The target was an XRE family transcriptional regulator from Rhodospirillales.

Target sequence: MSTTGDELLRAVNERMARLRLRQEDVAAACGCTQGHLSKVLKHKVKLARKTEVALRGWLGSADGSDGTDDAREARELVDRLVQGPAERRMQIMQLLRIIDGMAR

Starting minibinder sequence: SNRKMIRVLRKTLRFLADMLAAGASEAEIRRSVDREMDELQELADAPPEEANDNFTMTRRDWRRLRAAMLQILIDAANNQ

The predicted pose of the binder on its target:
Amino acid sequence: MSTTGDELLRAVNERMARLRLRQEDVAAACGCTQGHLSKVLKHKVKLARKTEVALRGWLGSADGSDGTDDAREARELVDRLVQGPAERRMQIMQLLRIIDGMAR
Amino acid sequence: SNRKMIRVLRKTLRFLADMLAAGASEAEIRRSVDREMDELQELADAPPEEANDNFTMTRRDWRRLRAAMLQILIDAANNQ
């Protein structure tokens, strides 16, 4: 139980740092205040069940498949990204050409 | 020769998907893109995992990638 909770909080901290997200924005997405989230992430208050569920949901929306081949995940992400507006689809295709052209 | 390119690609695409879902402000987008560029360059500069993994990007190539990422994310932020 506590090991799972500790892993959750570590993953939340890592994702926020990686994406440079403010605690305020993550807290809003999770339905709590930034002050409460800050104390939870610093282990100053108990990780309530409601907060745990919200944080797992937040992380789960971004998780990839277990044991995913990088190429397969990349294809799945492209598929998701190109289902947006036509302008975004063209921007994604241009970005792909930049990375592909640089592989030479 | 493709493994590192695919890792850079997957990391970039996951970053874009996460940022689009988060709905970050323009200021947050610029900060996040700068850090992501540092991480991508570190990944690209790491020793190859296999002998024929020859992925190489110039400073101009990195600037073009950064601009493309910013265009995607800032355009999305401006539309809602």

All structures and binding outcomes described here came from computation, and none was measured in an experiment.

The first variant changed binder Arg7 to Glu and Leu65 to Lys, and was expected to be a much weaker binder than the starting design. Arg7 had grazed target Asp70, while Leu65, on binder helix 3, had rested against target Leu95 and Ile99. No reliable complex emerged, but an acid beside an acid and a charge on a hydrophobic patch were both plausible liabilities.

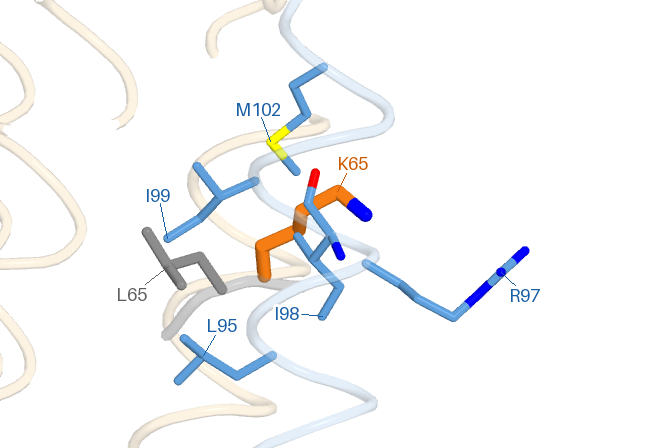
Binder Leu65 to Lys is overlaid on the earlier pose near target Leu95, Ile99 and Met102, with the old side chain gray, the new one orange and target residues blue. Only one of the repeated predictions is pictured each time, with dashes for its possible hydrogen bonds; the text counts only contacts that most of the models share.

Leu16 to Phe, Leu20 to Met and Asp61 to Glu together gave a far poorer predicted binder. Originally, Leu16 had brushed target Ile92 and Leu95, Leu20 had met target Arg88, and Asp61 had met target Met102. The larger side chains may have crowded these sites, though the variant's placement was too uncertain to tell.

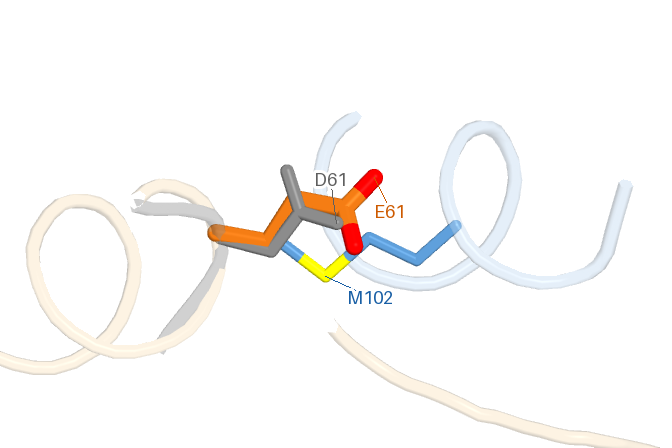
Binder Asp61 to Glu is overlaid on the earlier pose beside target Met102.

With Arg14 to Trp and Ser32 to Thr, the design was expected to be a much weaker binder. Arg14, on helix 1, had formed a salt bridge with target Glu73, which tryptophan could not replace. Ser32, on helix 2, had no lasting contact. The lost charge pair was a possible cause, but there was no dependable model to check.

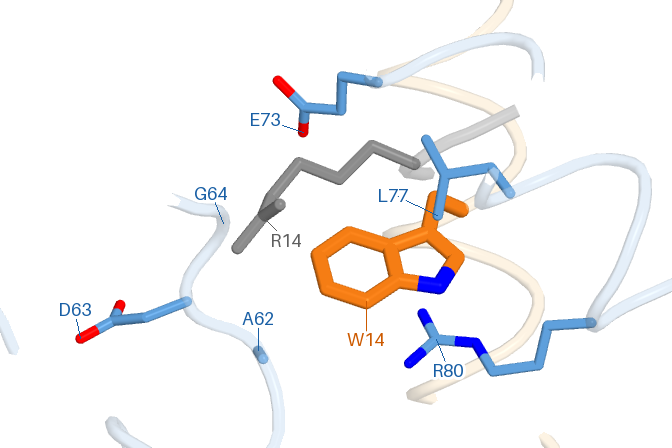
Binder Arg14 to Trp is overlaid on the earlier pose near target Glu73, Leu77 and Arg80.

A variant combining Asp18 to Glu, Phe55 to Pro and Arg64 to Ile was a far poorer predicted binder. Asp18 had paired with target Arg15 and touched Leu19, Phe55 had lain against target Met102 and Ala103, and Arg64 against target Ile98. Proline removed an aromatic contact surface and restricted the loop's backbone, but without a credible pose no single mutation could be blamed.

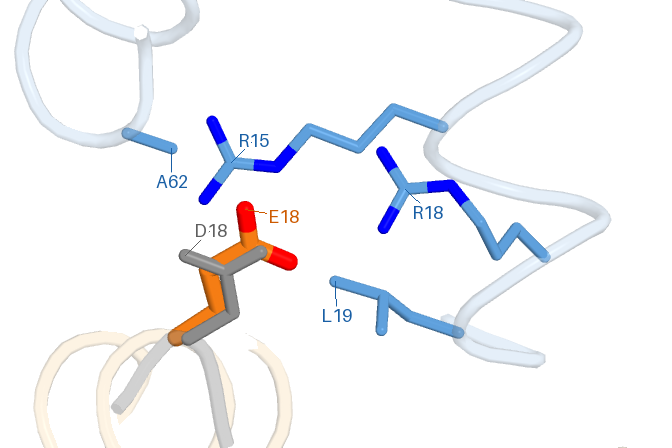
Binder Asp18 to Glu is overlaid on the earlier pose near target Arg15, Arg18 and Leu19.

Ala17 to Gly with Ala76 to Ile was also expected to make a much weaker binder. Ala17 had only skimmed target Leu77, Arg80 and Leu81, and Ala76 target Arg88. These light contacts explained little, and the variant had no settled pose. Glycine may have loosened helix 1, or isoleucine may have lacked room.

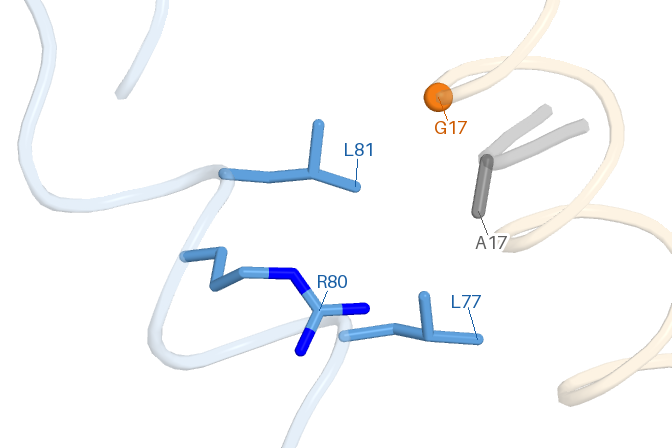
Binder Ala17 to Gly is shown with target Leu77, Arg80 and Leu81.

Changing Thr12 to Phe and Ala76 to Ser produced a far poorer predicted binder. Phe12 met target Leu95 and Ile99 just as threonine had, and Ser76 gained a hydrogen bond to target Arg88. Binder Phe55 lost its contact with target Ala103, but the contacts hardly accounted for so large a decline.

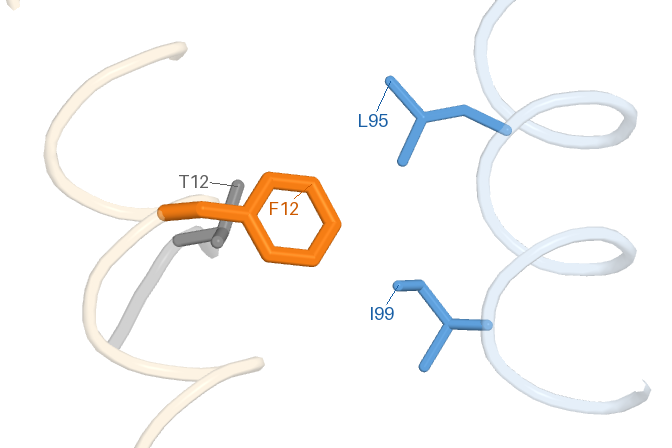
Binder Thr12 to Phe is shown with target Leu95 and Ile99.

The variant with Arg14 to Tyr and Leu65 to Val was expected to be a much weaker binder. Tyrosine could not keep the salt bridge to target Glu73, and valine, though hydrophobic, may have been too short to reach target Leu95 and Ile99. No trustworthy pose was available to test either idea.

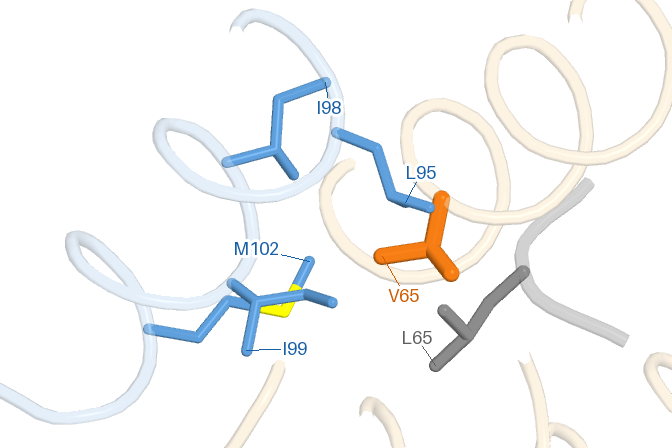
Binder Leu65 to Val is shown with target Leu95, Ile98, Ile99 and Met102.

Gly23 to Ala and Ser32 to Glu gave a better predicted binder, which became the best design so far. Neither original residue had held a steady contact. Ala23, in a loop, now grazed target Arg20, while Glu32 lay against target Arg18 and Leu19 and formed a salt bridge with that arginine. Binder Arg7 and Arg10 also gained hydrogen bonds to the target backbone at Ser61 and Gly57, respectively. An acid suited this arginine-rich region, although its effect was not separated from that of Ala23. Both mutations were carried forward.

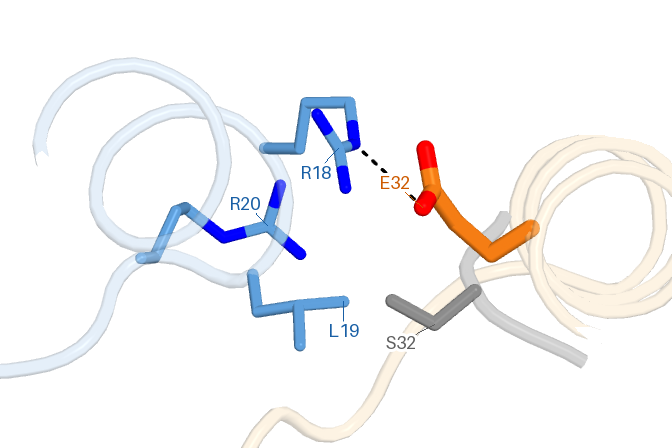
Binder Ser32 to Glu is shown with target Arg18, Leu19 and Arg20.

Thr12 to Tyr with Ile72 to Gln was expected to bind about as well as the best design so far, and was not adopted. The binder shifted, with Tyr12 keeping target Leu95 but losing Ile99, and Gln72 keeping target Gln91 while trading Ile92 for Arg88. Binder Arg7 exchanged its bond to target Ser61 for a salt bridge with Asp66. Gains and losses may have balanced, and an aromatic ring at position 12 was evidently tolerable in this setting.

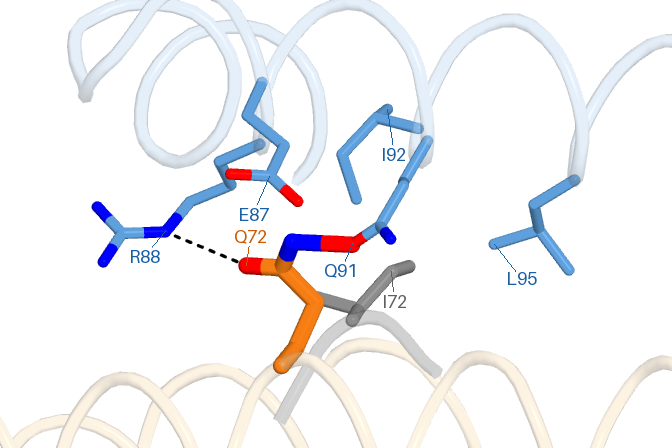
Binder Ile72 to Gln is shown with target Arg88, Gln91 and Ile92.

A poorer predicted binder resulted from Leu13 to Tyr and Glu49 to Arg. Leu13, on helix 1, had nestled among target Ala74, Leu77, Val78 and Leu81. Tyrosine lost Ala74 and reached toward Ile92 and Leu95, hydrogen bonding to the target backbone at Ile92 and Leu96. In the binder loop, Arg49 replaced a like-charge approach to target Asp66 with a salt bridge, but gave up the backbone bond there. The new polar contacts perhaps failed to repay the cost of a bulky, hydroxyl-bearing ring in a hydrophobic pocket.

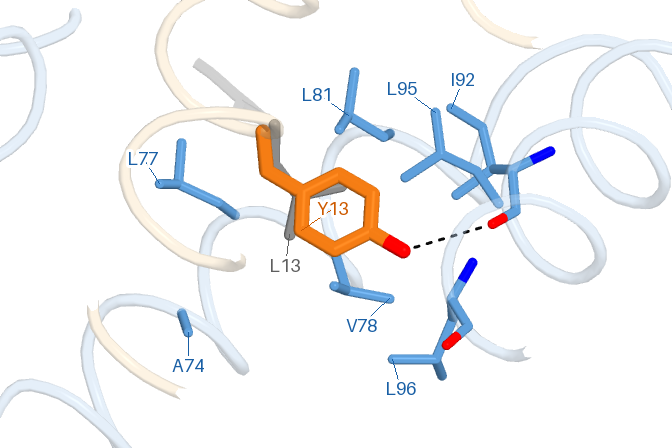
Binder Leu13 to Tyr is shown among target Ala74, Leu77, Val78, Leu81, Ile92, Leu95 and Leu96.

Lys11 to Leu, Leu13 to Lys and Leu43 to Val were together expected to yield a much weaker binder. Lys11 had hydrogen bonded to the backbone of target Leu59, and Leu43 had brushed the target loop from Gly60 to Ala62. Neither replacement held a contact. The pose moved, and Lys13 touched only target Arg80 and Leu81, consistent with a charged side chain avoiding the pocket that leucine had filled.

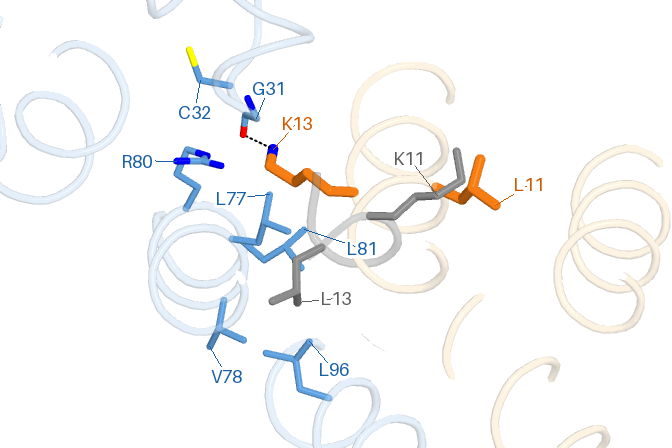
Binder Leu13 to Lys and Lys11 to Leu are shown with target residues including Leu77, Val78, Arg80 and Leu81.

The variant carrying Arg10 to Lys, Asn54 to Gln and Arg64 to Ala was expected to be a stronger binder, and all three mutations entered the best design so far. Lys10 gave up arginine's contacts with target Gly57 and Ala74 but kept the salt bridges to Asp70 and Glu73, so it still complemented this acidic patch. Gln54 newly grazed target Ala103, and Ala64 still met target Ile98, suggesting that a long side chain was unnecessary there. Elsewhere, binder Arg7 paired with target Asp66 and binder Leu16 settled against target Leu81. The gain could not be assigned to one mutation.

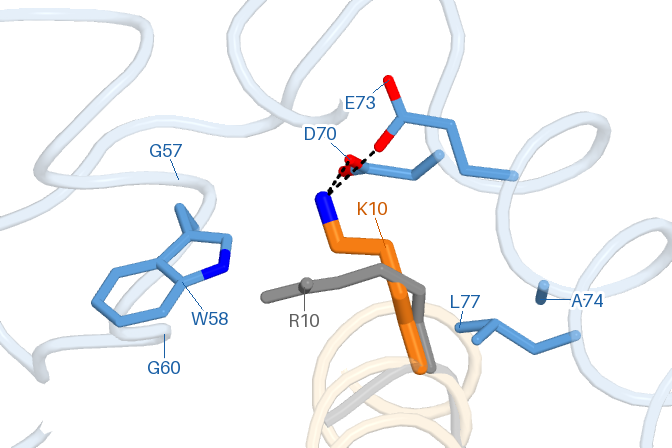
Binder Arg10 to Lys is shown with target Gly57, Asp70, Glu73 and Ala74.

Lys10 to Met with Glu49 to Asn made a far poorer predicted binder. Methionine touched target Glu73 and Ala74 but could not form lysine's salt bridges. Asn49 lost the contacts with target Ser65 and Asp66, including the backbone hydrogen bond. Losing these polar anchors probably outweighed any relief of repulsion between binder Glu49 and target Asp66.

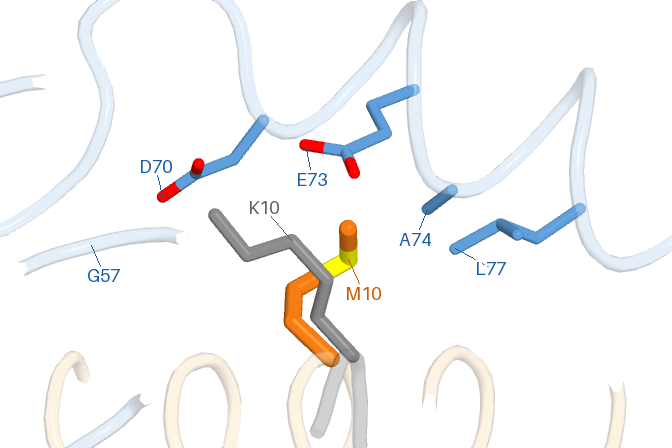
Binder Lys10 to Met is shown with target Asp70, Glu73 and Ala74.

After Thr56 to Ser and Leu65 to Arg, the design was expected to be a much weaker binder. Position 56 still just reached target Met102. Arg65 retained target Leu95 and Ile99 and added Met102, but brought a charge onto a nonpolar surface, while binder Arg3 and Arg7 lost their packing against target Asp66. Along with the lysine and valine variants, this suggested a preference for leucine's shape and hydrophobicity, though position 65 was never changed alone.

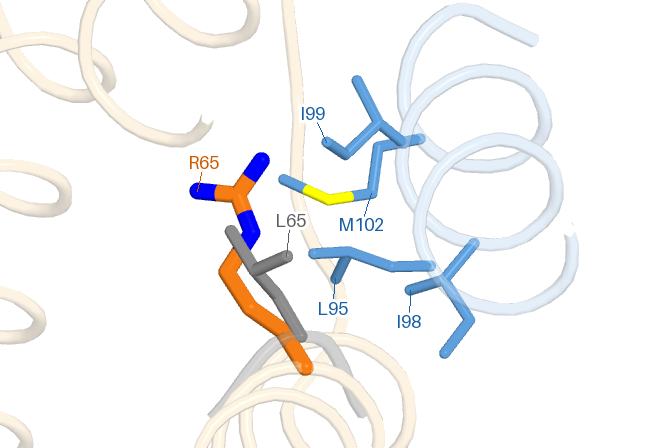
Binder Leu65 to Arg is shown with target Leu95, Ile98, Ile99 and Met102.

Combining Lys11 to Trp, Ala46 to Met and Glu49 to Asn gave a far poorer predicted binder. In a shifted pose, Trp11 met target Arg20 instead of Leu59 and Gly60. Met46 lost alanine's contact with target Ala62, Asn49 lost target Ser65 and Asp66, and binder Arg7 no longer bonded to target Ser61 and Gly64. The common thread appeared to be release of this target loop.

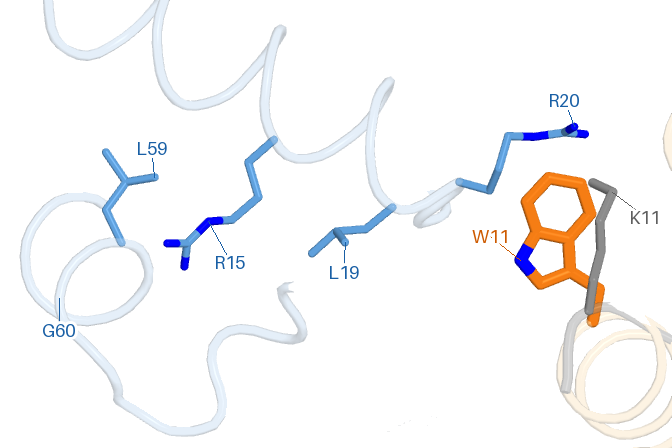
Binder Lys11 to Trp is shown with target Arg15, Arg20, Leu59 and Gly60.

Two helix 2 mutations, Arg35 to Ser and Leu43 to Lys, were expected to give a much weaker binder. Arg35 had lain against target Arg18 despite their like charges, whereas serine made no steady contact. Lys43 skimmed target Ala62 and Asp63, much as leucine had skimmed that loop. Binder Arg7 again lost its backbone bonds, so the damage may have been indirect.

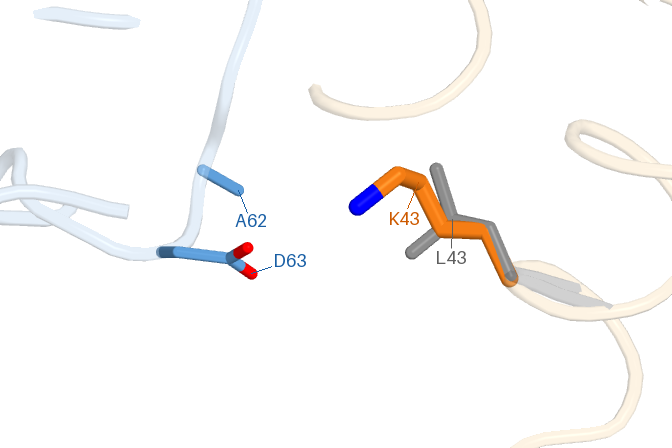
Binder Leu43 to Lys is shown near target Ala62 and Asp63, with the old binder overlaid on the new pose.

Arg3 to Ile plus Arg14 to Val was a far poorer predicted binder. Ile3 lost the contact with target Asp66. In the best design so far, Arg14 had stretched along target Trp58 and Leu77, but valine only grazed target Arg18 and Leu77. Binder Lys11 also lost its bond to target Leu59. Together with the aromatic replacements, this hinted that position 14 benefited from arginine's combination of reach, flexibility and charge.

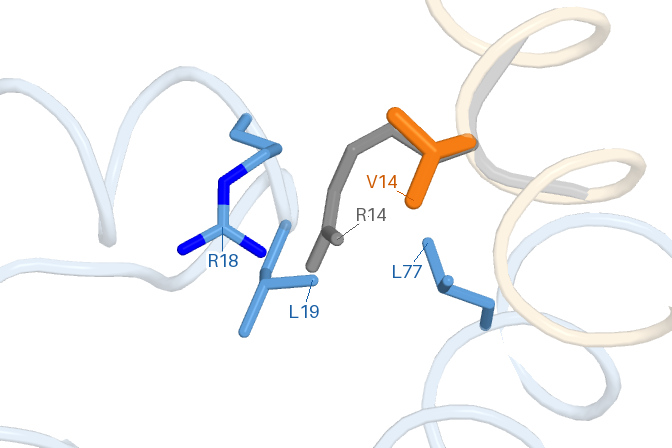
Binder Arg14 to Val is shown near target Arg18, Leu19 and Leu77, with the old binder overlaid on the new pose.

With Lys10 to Arg, Glu32 to Ser and Gln71 to Glu, the expectation was a much weaker binder. The pose shifted, and Arg10 kept a salt bridge to target Asp70 but not Glu73. Ser32 lost target Arg18 and Leu19, while Glu71 added a hydrogen bond to its existing contact with target Gln91. The decline fitted a useful role for Lys10 and Glu32 without isolating either.

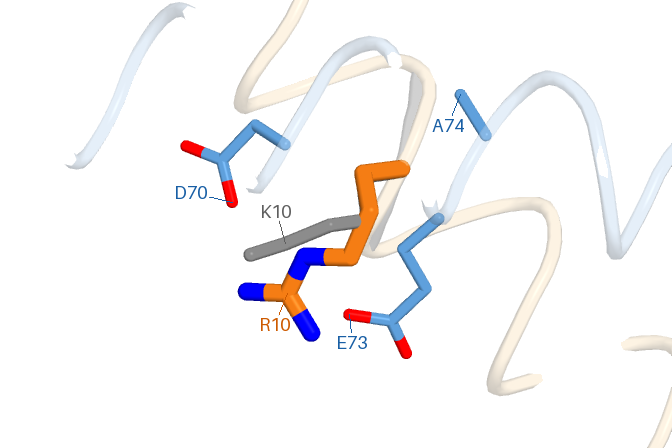
Binder Lys10 to Arg is shown near target Asp70, Glu73 and Ala74, with the old binder overlaid on the new pose.

Arg7 to Glu and Leu13 to Phe produced a far poorer predicted binder. Arg7 had held the target backbone at Ser61 and Gly64 and paired with Asp66, which glutamate would tend to repel. Phenylalanine may have overfilled Leu13's pocket among target Ala74, Leu77, Val78, Leu81 and Leu96. The complex was too uncertain to confirm either explanation.

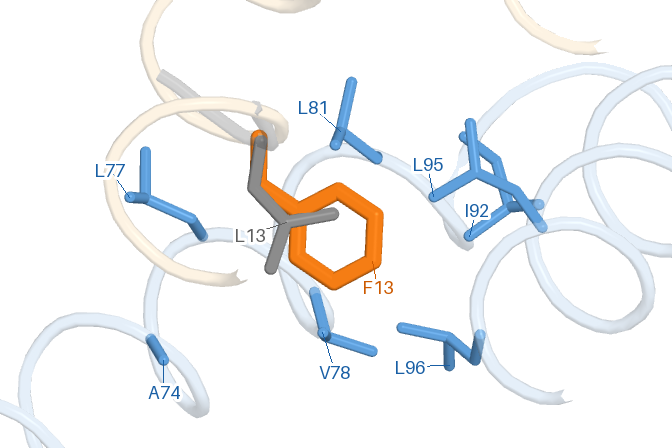
Binder Leu13 to Phe is overlaid on the earlier pose among target Ala74, Leu77, Val78, Leu81 and Leu96.

The best design overall carried Arg10 to Lys, Gly23 to Ala, Ser32 to Glu, Asn54 to Gln and Arg64 to Ala. It was expected to be a much stronger binder than the start, and its interface was modelled with confidence.

Final sequence: SNRKMIRVLKKTLRFLADMLAAAASEAEIRREVDREMDELQELADAPPEEANDQFTMTRRDWRALRAAMLQILIDAANNQ

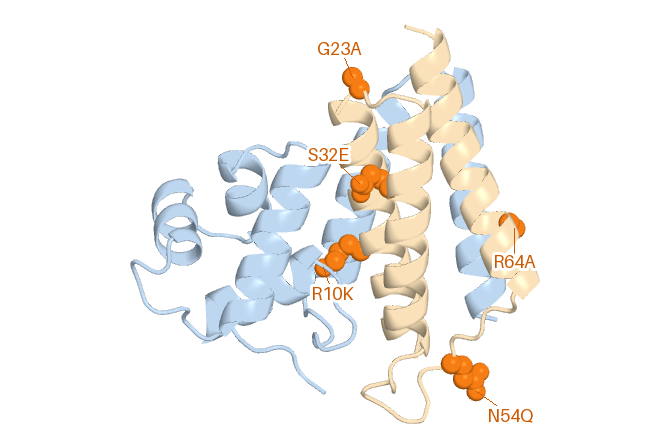
The final complex is shown with the target pale blue, the binder pale orange and the side chains that differ from the start as orange spheres.

The predictions favored a hydrophobic center built from binder helices 1 and 3. Leu13 filled the pocket around target Leu77, Val78 and Leu81, and Leu65 covered target Leu95 and Ile99, supported by binder Met5, Leu9, Thr12 and Leu16. Around this center, they favored complementary charges: binder Lys10 for target Asp70 and Glu73, binder Arg7 for target Asp66, and binder Glu28, Glu32, Glu36 and Glu39 for target Arg15, Arg18 and Arg20. Binder Arg7, Lys11 and Glu49 also supplied hydrogen bonds to the target backbone between Leu59 and Asp66, while binder Arg14 lay along target Trp58 and Leu77. Alanine sufficed at binder position 64.

The predictions disfavored variants with charged or aromatic residues at binder position 13, charged or shorter ones at 65, an acid at 7, no charge at 10, or replacements for Arg14. Removing a like-charge neighbor brought no predicted benefit when other contacts went with it. Because every variant combined mutations, these preferences remained inferences about individual positions.